# A nanobody against TsaE, one side chain at a time

The starting design is a 119-residue nanobody (VHH) that lies against a largely helical patch of TsaE, a tRNA threonylcarbamoyladenosine biosynthesis protein from Gammaproteobacteria. All structures and binding changes here come from computational prediction, not from lab measurements.

Target sequence: MKIENELEMLQAGAVFAKGLRPGLLIFLIGDLGAGKTTFVRGVLRALGHVGAVKSPTYNIVEPYELDNQLFYHFDLYRVSDAEELEYMGIRDYLRTDTISFVEWPDKGEGILPVADVVINFTINGTKRVLEMVAK

Starting nanobody: QVQLQESGGGLVQSGGSLRLSCAASRNILSFVVMGWYRQAPGNQRELVASIYGRGATDYVDSVKGRFTISRDIAENTVYLQMNSLNPEDTAVYYCKGLTYERGIVDEYWGKGTQVTVSS

Structure prediction before any mutation:
Amino acid sequence: MKIENELEMLQAGAVFAKGLRPGLLIFLIGDLGAGKTTFVRGVLRALGHVGAVKSPTYNIVEPYELDNQLFYHFDLYRVSDAEELEYMGIRDYLRTDTISFVEWPDKGEGILPVADVVINFTINGTKRVLEMVAK
Amino acid sequence: QVQLQESGGGLVQSGGSLRLSCAASRNILSFVVMGWYRQAPGNQRELVASIYGRGATDYVDSVKGRFTISRDIAENTVYLQMNSLNPEDTAVYYCKGLTYERGIVDEYWGKGTQVTVSS
């Protein structure tokens, strides 16, 4: 899927939101500035979220509740040891009744379960390419 | 069969205003998102404004504060109010809609309407 600008990335998130179901774990893989947070913003806006959507780089996790569905947005960029996720209780966030988006999931290797969906973000100049793989 | 038809383009002086309309042949709430694209000569088509099924809107920076996307649900019409136009806004403007039904994403395009801004 070829993404020409930020607004198209938001639209891609909005379309993805239509396929969500409780319990999904979604990994967002790509370099800094590849559009991972913009994609999550598109998902949340499509579901009625009003307000900013920023990557929780320092707080690791940000919760959202929309239409009685609990969402978590993780950013593991600053995690240096995956066992930090164990100590924060990340397994308590990843339940069958929650939906979780994880940026930088490689930082949680060994602790994170297998994702239900992996989205690869590739930078191509001012454009982006998305590749979605269901597991 | 979904059809989108744009209207309201034309020639306008710099600093002027135009309102584009996009009439849809189906309920506009059935679209996940609708948007306006523009294509200037020699350039790729670019998305400039979006409106989602729940009414949220987004804009590219170059049109923020000058363009407003809106809709009339009863008339199945999406609008683009364009104010403070400059020659850089000269383009063919296209309406686009995205649907999602049972895992299938479909996109629909209008034929476009020309907007020409004279200096």

Numbering runs sequentially along each chain, without an antibody scheme. The nanobody's CDR1 and CDR3 cover the target helix carrying Q11, A14, V15 and K18, while CDR2 reaches across to target R45, L47 and D67. The framework joins in too: its Y37 and Q44 hydrogen-bond to target E8 and K127, and its own L47 and V60 rest against target L7. Each variant below adds one mutation to the parent, meaning the best design so far.

## CDR2 and the loops along the helix

D58→K, in CDR2, ranks lower than the parent. The aspartate forms a salt bridge with target R45 and lies against L7 and L10. With lysine, the complex cannot be placed reliably, plausibly because a positive charge now faces the arginine.

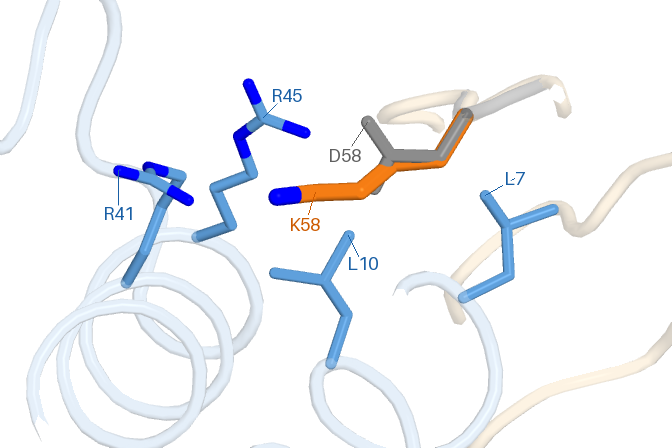
D58→K overlaid on the parent's pose near target L7, L10 and R45, with the old side chain gray, the new one orange and target residues blue. The close-ups each come from a single predicted structure, whose polar contacts are dashed; the discussion ignores those that don't recur across predictions.

In CDR3, Y100→L gives a predicted loss. The tyrosine leans on target K18, and the leucine variant has no dependable binding geometry. A shorter, wholly nonpolar side chain may be a poor match for this spot.

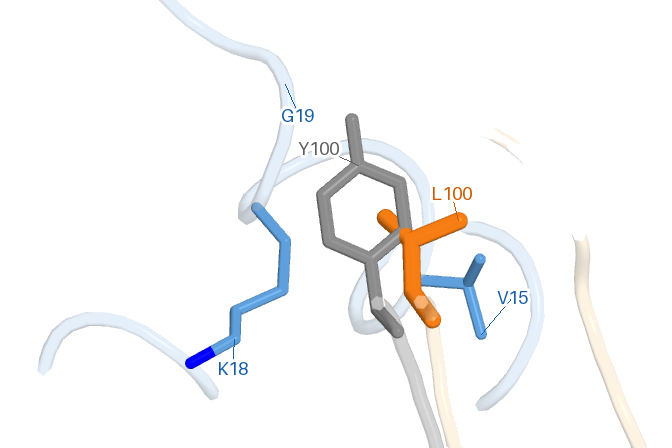
Y100→L beside target V15, K18 and G19.

With S50→G in CDR2, the modelled interaction gets weaker. Serine hydrogen-bonds to target Q11. Glycine removes the hydroxyl and makes the backbone more flexible, and the resulting structure is too uncertain to tell which matters.

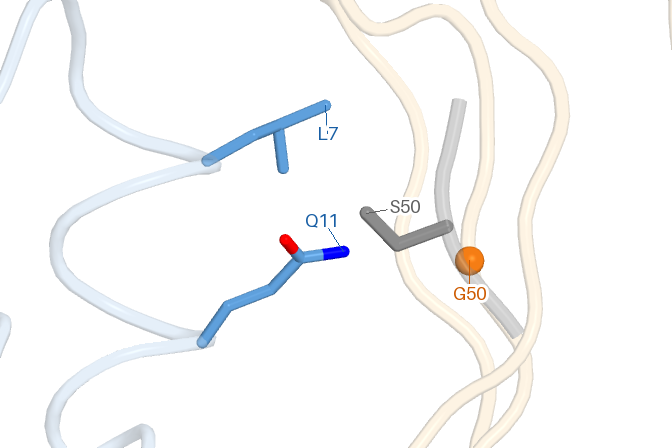
S50→G with target L7 and Q11.

R54→D, also in CDR2, scores below the parent. The arginine touches target L47, hydrogen-bonds to its backbone and forms a salt bridge with target D67. The variant's placement is unclear, but an aspartate would be expected to repel D67.

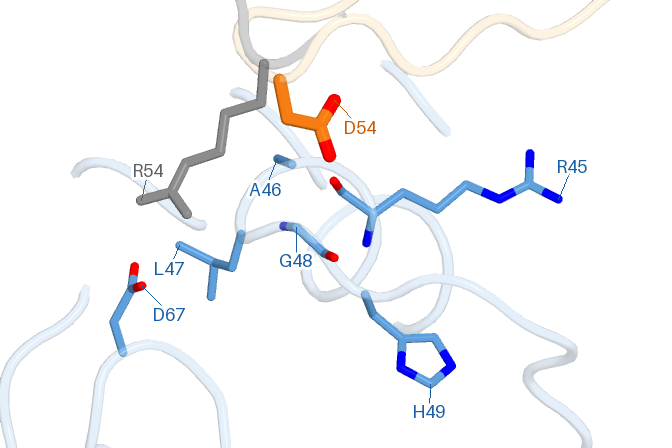
R54→D overlaid on the parent's pose, near target L47, G48 and D67.

The CDR1 mutation V33→N ranks lower. Valine sits against target Q11. An asparagine could in principle hydrogen-bond to a glutamine, but no trustworthy arrangement emerges, so valine's compact nonpolar shape may be the more useful feature.

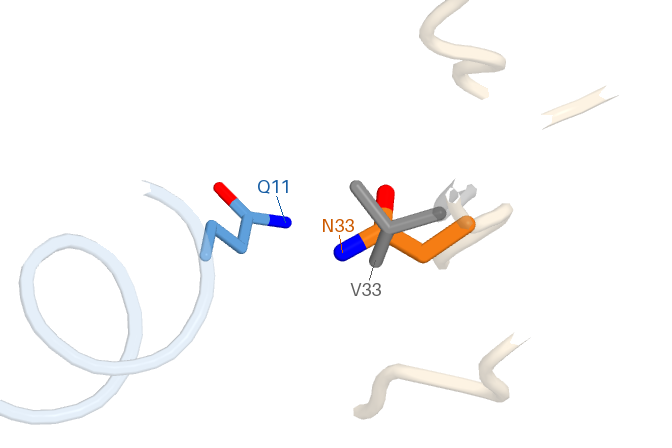
V33→N next to target Q11.

S50→A brings a predicted loss, and the docking is again uncertain. Alanine does not loosen the backbone as glycine does, yet neither can hydrogen-bond to target Q11 through a side chain. That makes the missing hydroxyl the likelier shared cause in this parent.

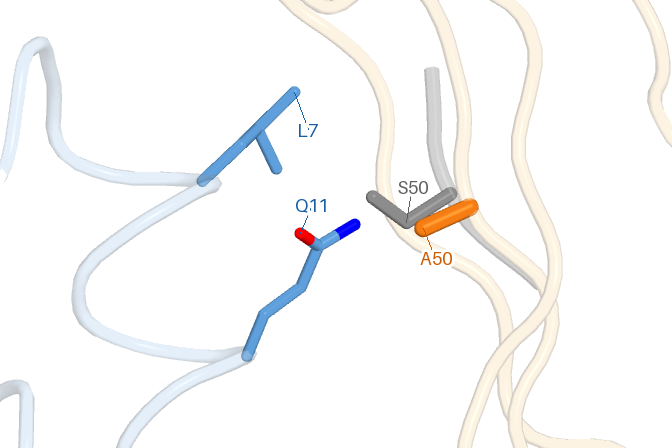
S50→A with target L7 and Q11.

R54→F weakens the modelled interaction. Phenylalanine offers a nonpolar surface for target L47 but can neither pair with D67 nor donate arginine's hydrogen bond. There is no reliable structure to inspect, though the result suggests that bulk alone is not enough.

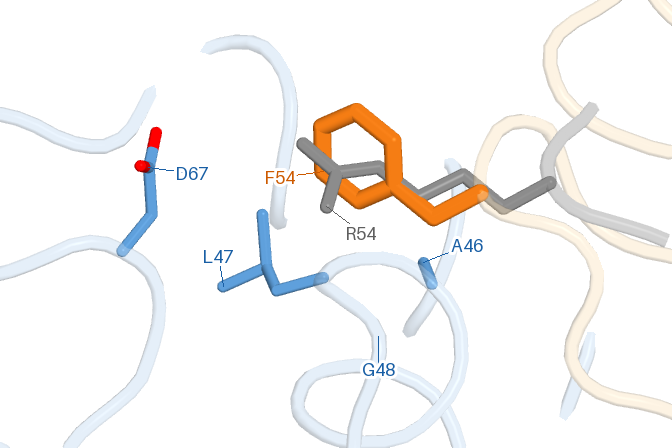
R54→F near target A46, L47, G48 and D67.

D58→N scores below the parent. Asparagine keeps roughly the shape of aspartate while dropping the charge that pairs with target R45. Its contacts cannot be read with confidence, but a loss from so conservative a swap points to the charge itself.

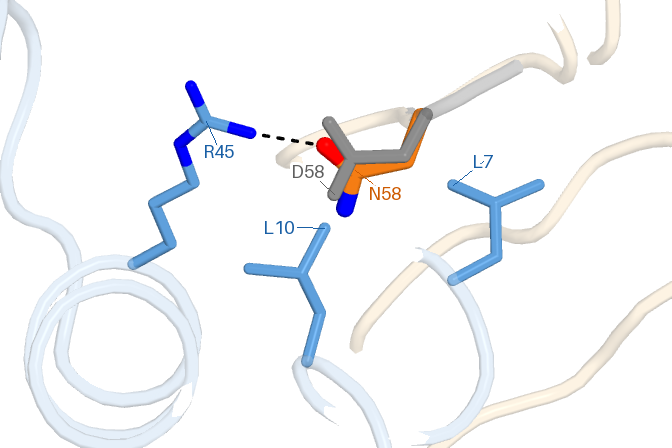
D58→N among target L7, L10 and R45.

R54→K ranks higher and becomes the new parent. Lysine keeps the salt bridge with target D67 and the contact with target L47, gives up the backbone hydrogen bond, and now touches G48. Nanobody Y52 also picks up a contact with target R45. Taken with the aspartate and phenylalanine variants, this suggests that position 54 needs a positive charge and can do without arginine's hydrogen bond.

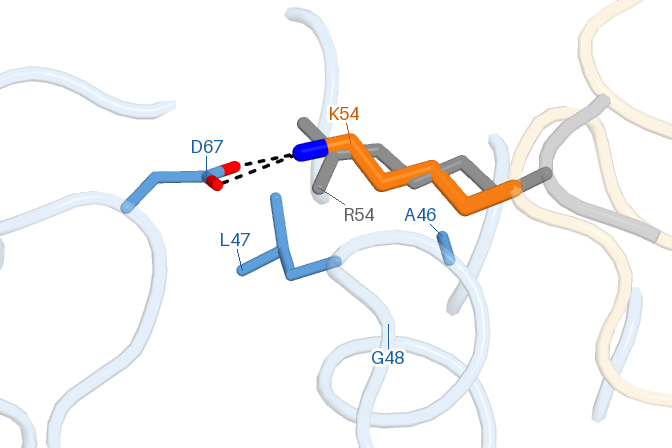
R54→K near target A46, L47, G48 and D67.

## Around target A14 and R45

On the K54 parent, Y52→D in CDR2 produces a large predicted loss. The tyrosine spans target A14 and R45, whereas the aspartate variant finds no convincing fit. A nearby arginine does not guarantee a salt bridge, and trading a broad ring for a small charge beside alanine probably costs both packing and hydration.

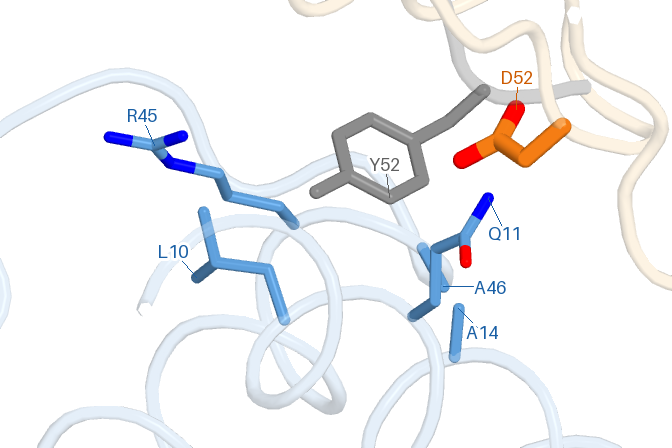
Y52→D with target A14, R45 and A46 among its neighbours.

V32→M, in CDR1, scores far below the parent. Valine nestles against target A14, V15 and K18 on the helix surface. The longer methionine may not fit there, although the prediction is too unsettled to show a clash.

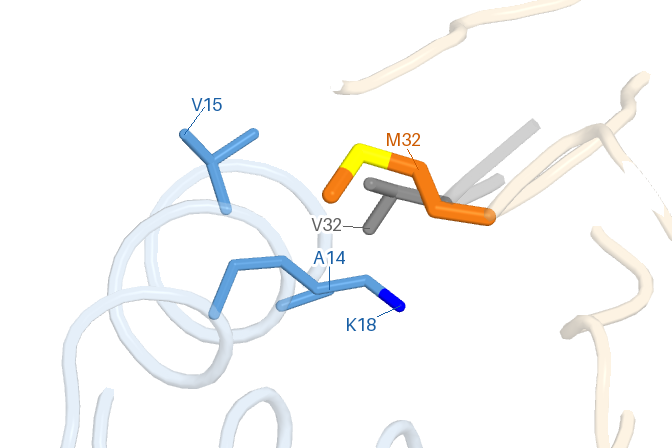
V32→M facing target A14, V15 and K18.

With A56→D in CDR2, the modelled interaction gets much weaker. Alanine only grazes target R45, H49 and V50, so there is little contact to lose, and the variant cannot be positioned reliably. Possibly the carboxylate is partly shielded from water, or sits too near the nanobody's own D58.

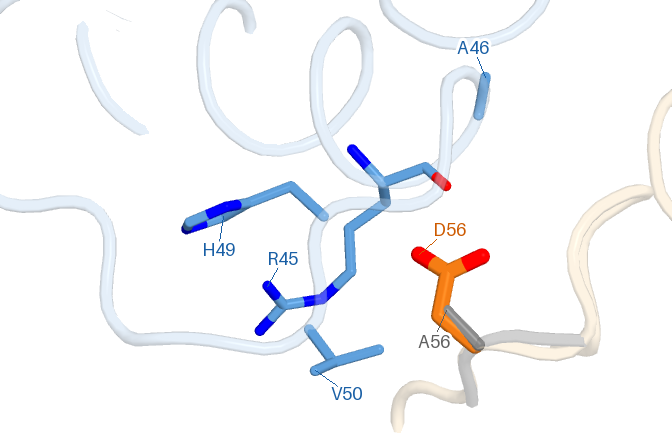
A56→D overlaid on the parent's pose, near target R45, H49 and V50.

## The V15 patch and the R45 region

Y100→K in CDR3 gives a large predicted gain and is carried forward alongside K54. Where tyrosine contacts target K18, lysine lies along both V15 and K18 and hydrogen-bonds to the backbone of V15. Charge alone would argue against placing one lysine beside another, but lysine is also a flexible hydrocarbon chain ending in a hydrogen-bond donor. That combination probably suits this site, and leucine lacks both the reach and the donor.

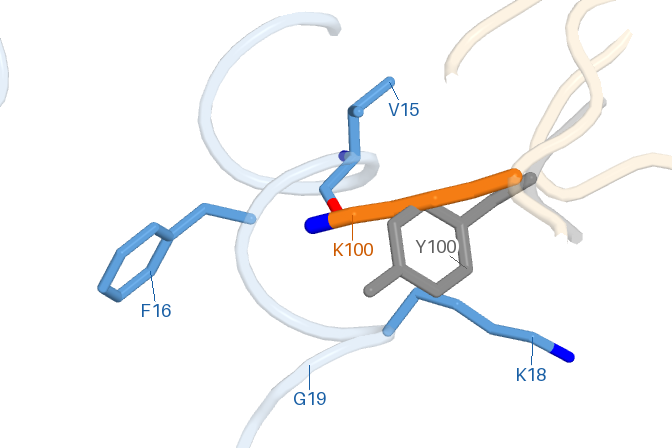
Y100→K beside target V15, F16, K18 and G19.

A56→L scores above the parent and joins K54 and K100. Leucine turns alanine's glancing approach into packing against target R45, G48 and V50. Given the aspartate result, the space seems to favor nonpolar bulk.

The rest of the interface adjusts as well. The backbone of nanobody T57 gains a hydrogen bond to target R45, and Y37 recovers its starting hydrogen bond to target E8, which the immediate parent lacks. Meanwhile, nanobody V32 and K54 lose touch with target A14 and G48, respectively, so the gain may not be purely local.

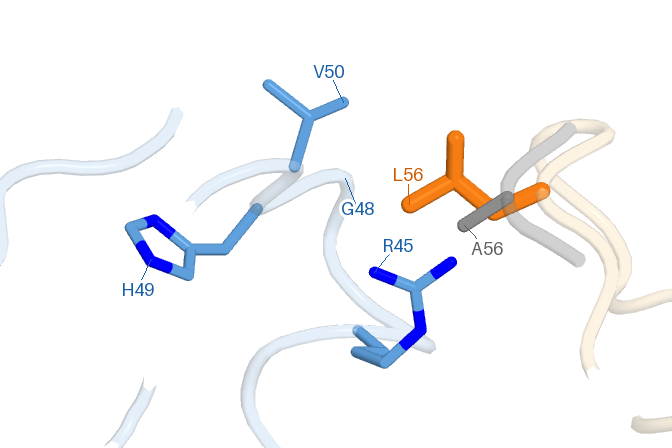
A56→L with target R45, G48, H49 and V50.

L98→V, in CDR3, ranks about level with the parent, which is retained. Leucine rests on target Q11 and V15, and the shorter valine hardly reaches them. Nanobody K96 gains a hydrogen bond to target Q11 while Y37 loses its bond to target E8, and these changes may roughly cancel.

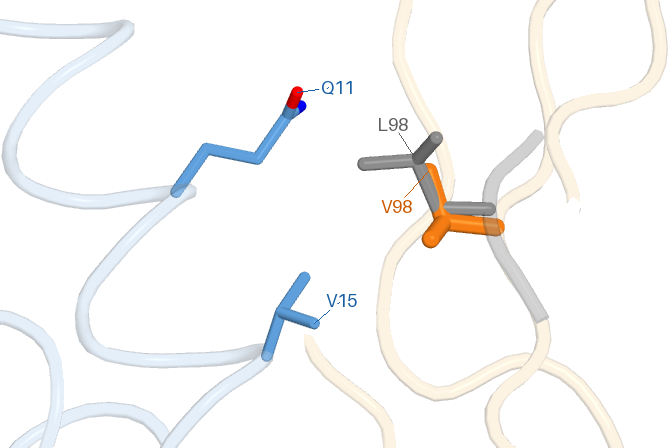
L98→V facing target Q11 and V15.

Back in CDR2, D58→Y ranks far lower. In this parent, the aspartate touches target L10 and R45 and still forms the salt bridge with R45. Tyrosine yields no credible complex, likely because it removes the charge and adds a ring where a short side chain fits.

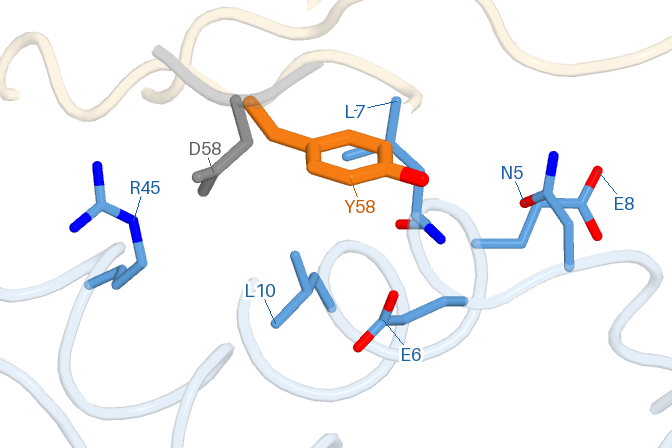
D58→Y overlaid on the parent's pose, near target L7, L10 and R45.

D58→W causes a large predicted loss. Tryptophan can stack against arginine, but no reliable structure shows it replacing the salt bridge to target R45. Positive, neutral polar and aromatic replacements all fall below their parents, which is most simply read as a need for negative charge here.

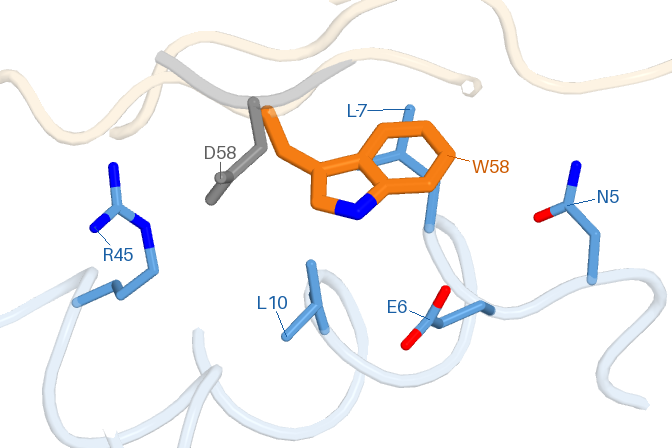
D58→W overlaid on the parent's pose, near target L7, L10 and R45.

With L98→N in CDR3, the modelled interaction gets weaker. Asparagine keeps the contact with target V15 but loses Q11. Elsewhere, nanobody K54 regains target G48, K96 hydrogen-bonds to target Q11, and the T99 backbone hydrogen-bonds to target K18. Against that, nanobody Y37 loses its bond to target E8, and K100 loses both its hydrogen bond and its packing with target V15. The valine variant also loses the Y37 bond without dropping in rank, so the disturbance of K100 is the likelier cause.

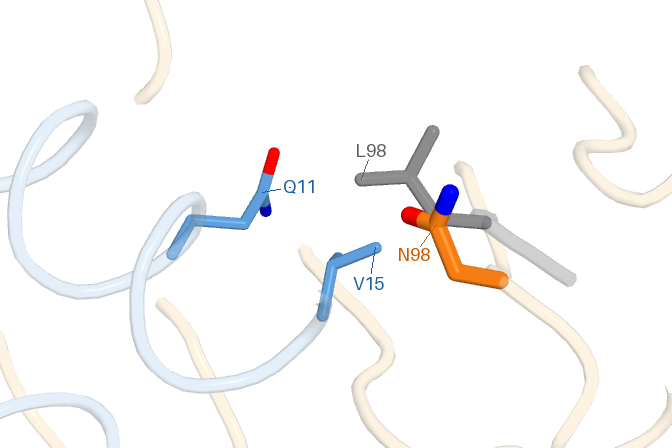
L98→N facing target Q11 and V15.

## The interface as a whole

The best design carries R54→K, A56→L and Y100→K. It ranks far above the starting nanobody, and its interface is predicted with confidence.

Final sequence: QVQLQESGGGLVQSGGSLRLSCAASRNILSFVVMGWYRQAPGNQRELVASIYGKGLTDYVDSVKGRFTISRDIAENTVYLQMNSLNPEDTAVYYCKGLTKERGIVDEYWGKGTQVTVSS

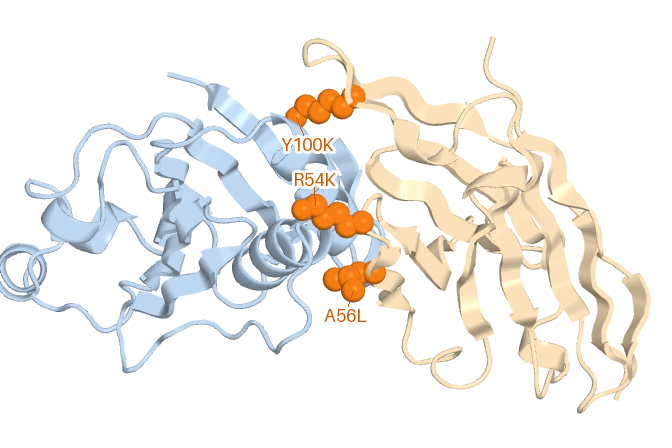
The final complex, with the target pale blue, the nanobody pale orange and the side chains that differ from the start as orange spheres.

In CDR2, the predictions favor two matched charges with packing between them: D58 opposite target R45, K54 opposite target D67, a leucine at 56 against target R45, G48 and V50, and the Y52 ring over target A14 and A46.

Along the helix, they favor compact valines at nanobody positions 32 and 33, and a lysine at 100 that reaches the backbone of target V15. Position 98 accepts leucine or valine. Framework residues Y37, Q44, L47 and V60 complete the modelled interface, though no variant tests them. Serine is preferred to glycine or alanine at 50 in the starting design, but its hydrogen bond to target Q11 is not among the final contacts.

The predictions argue against removing the charge at nanobody position 54 or 58, placing aspartate at 52 or 56, lengthening 32 to methionine, or using asparagine at 33 or 98 or leucine at 100.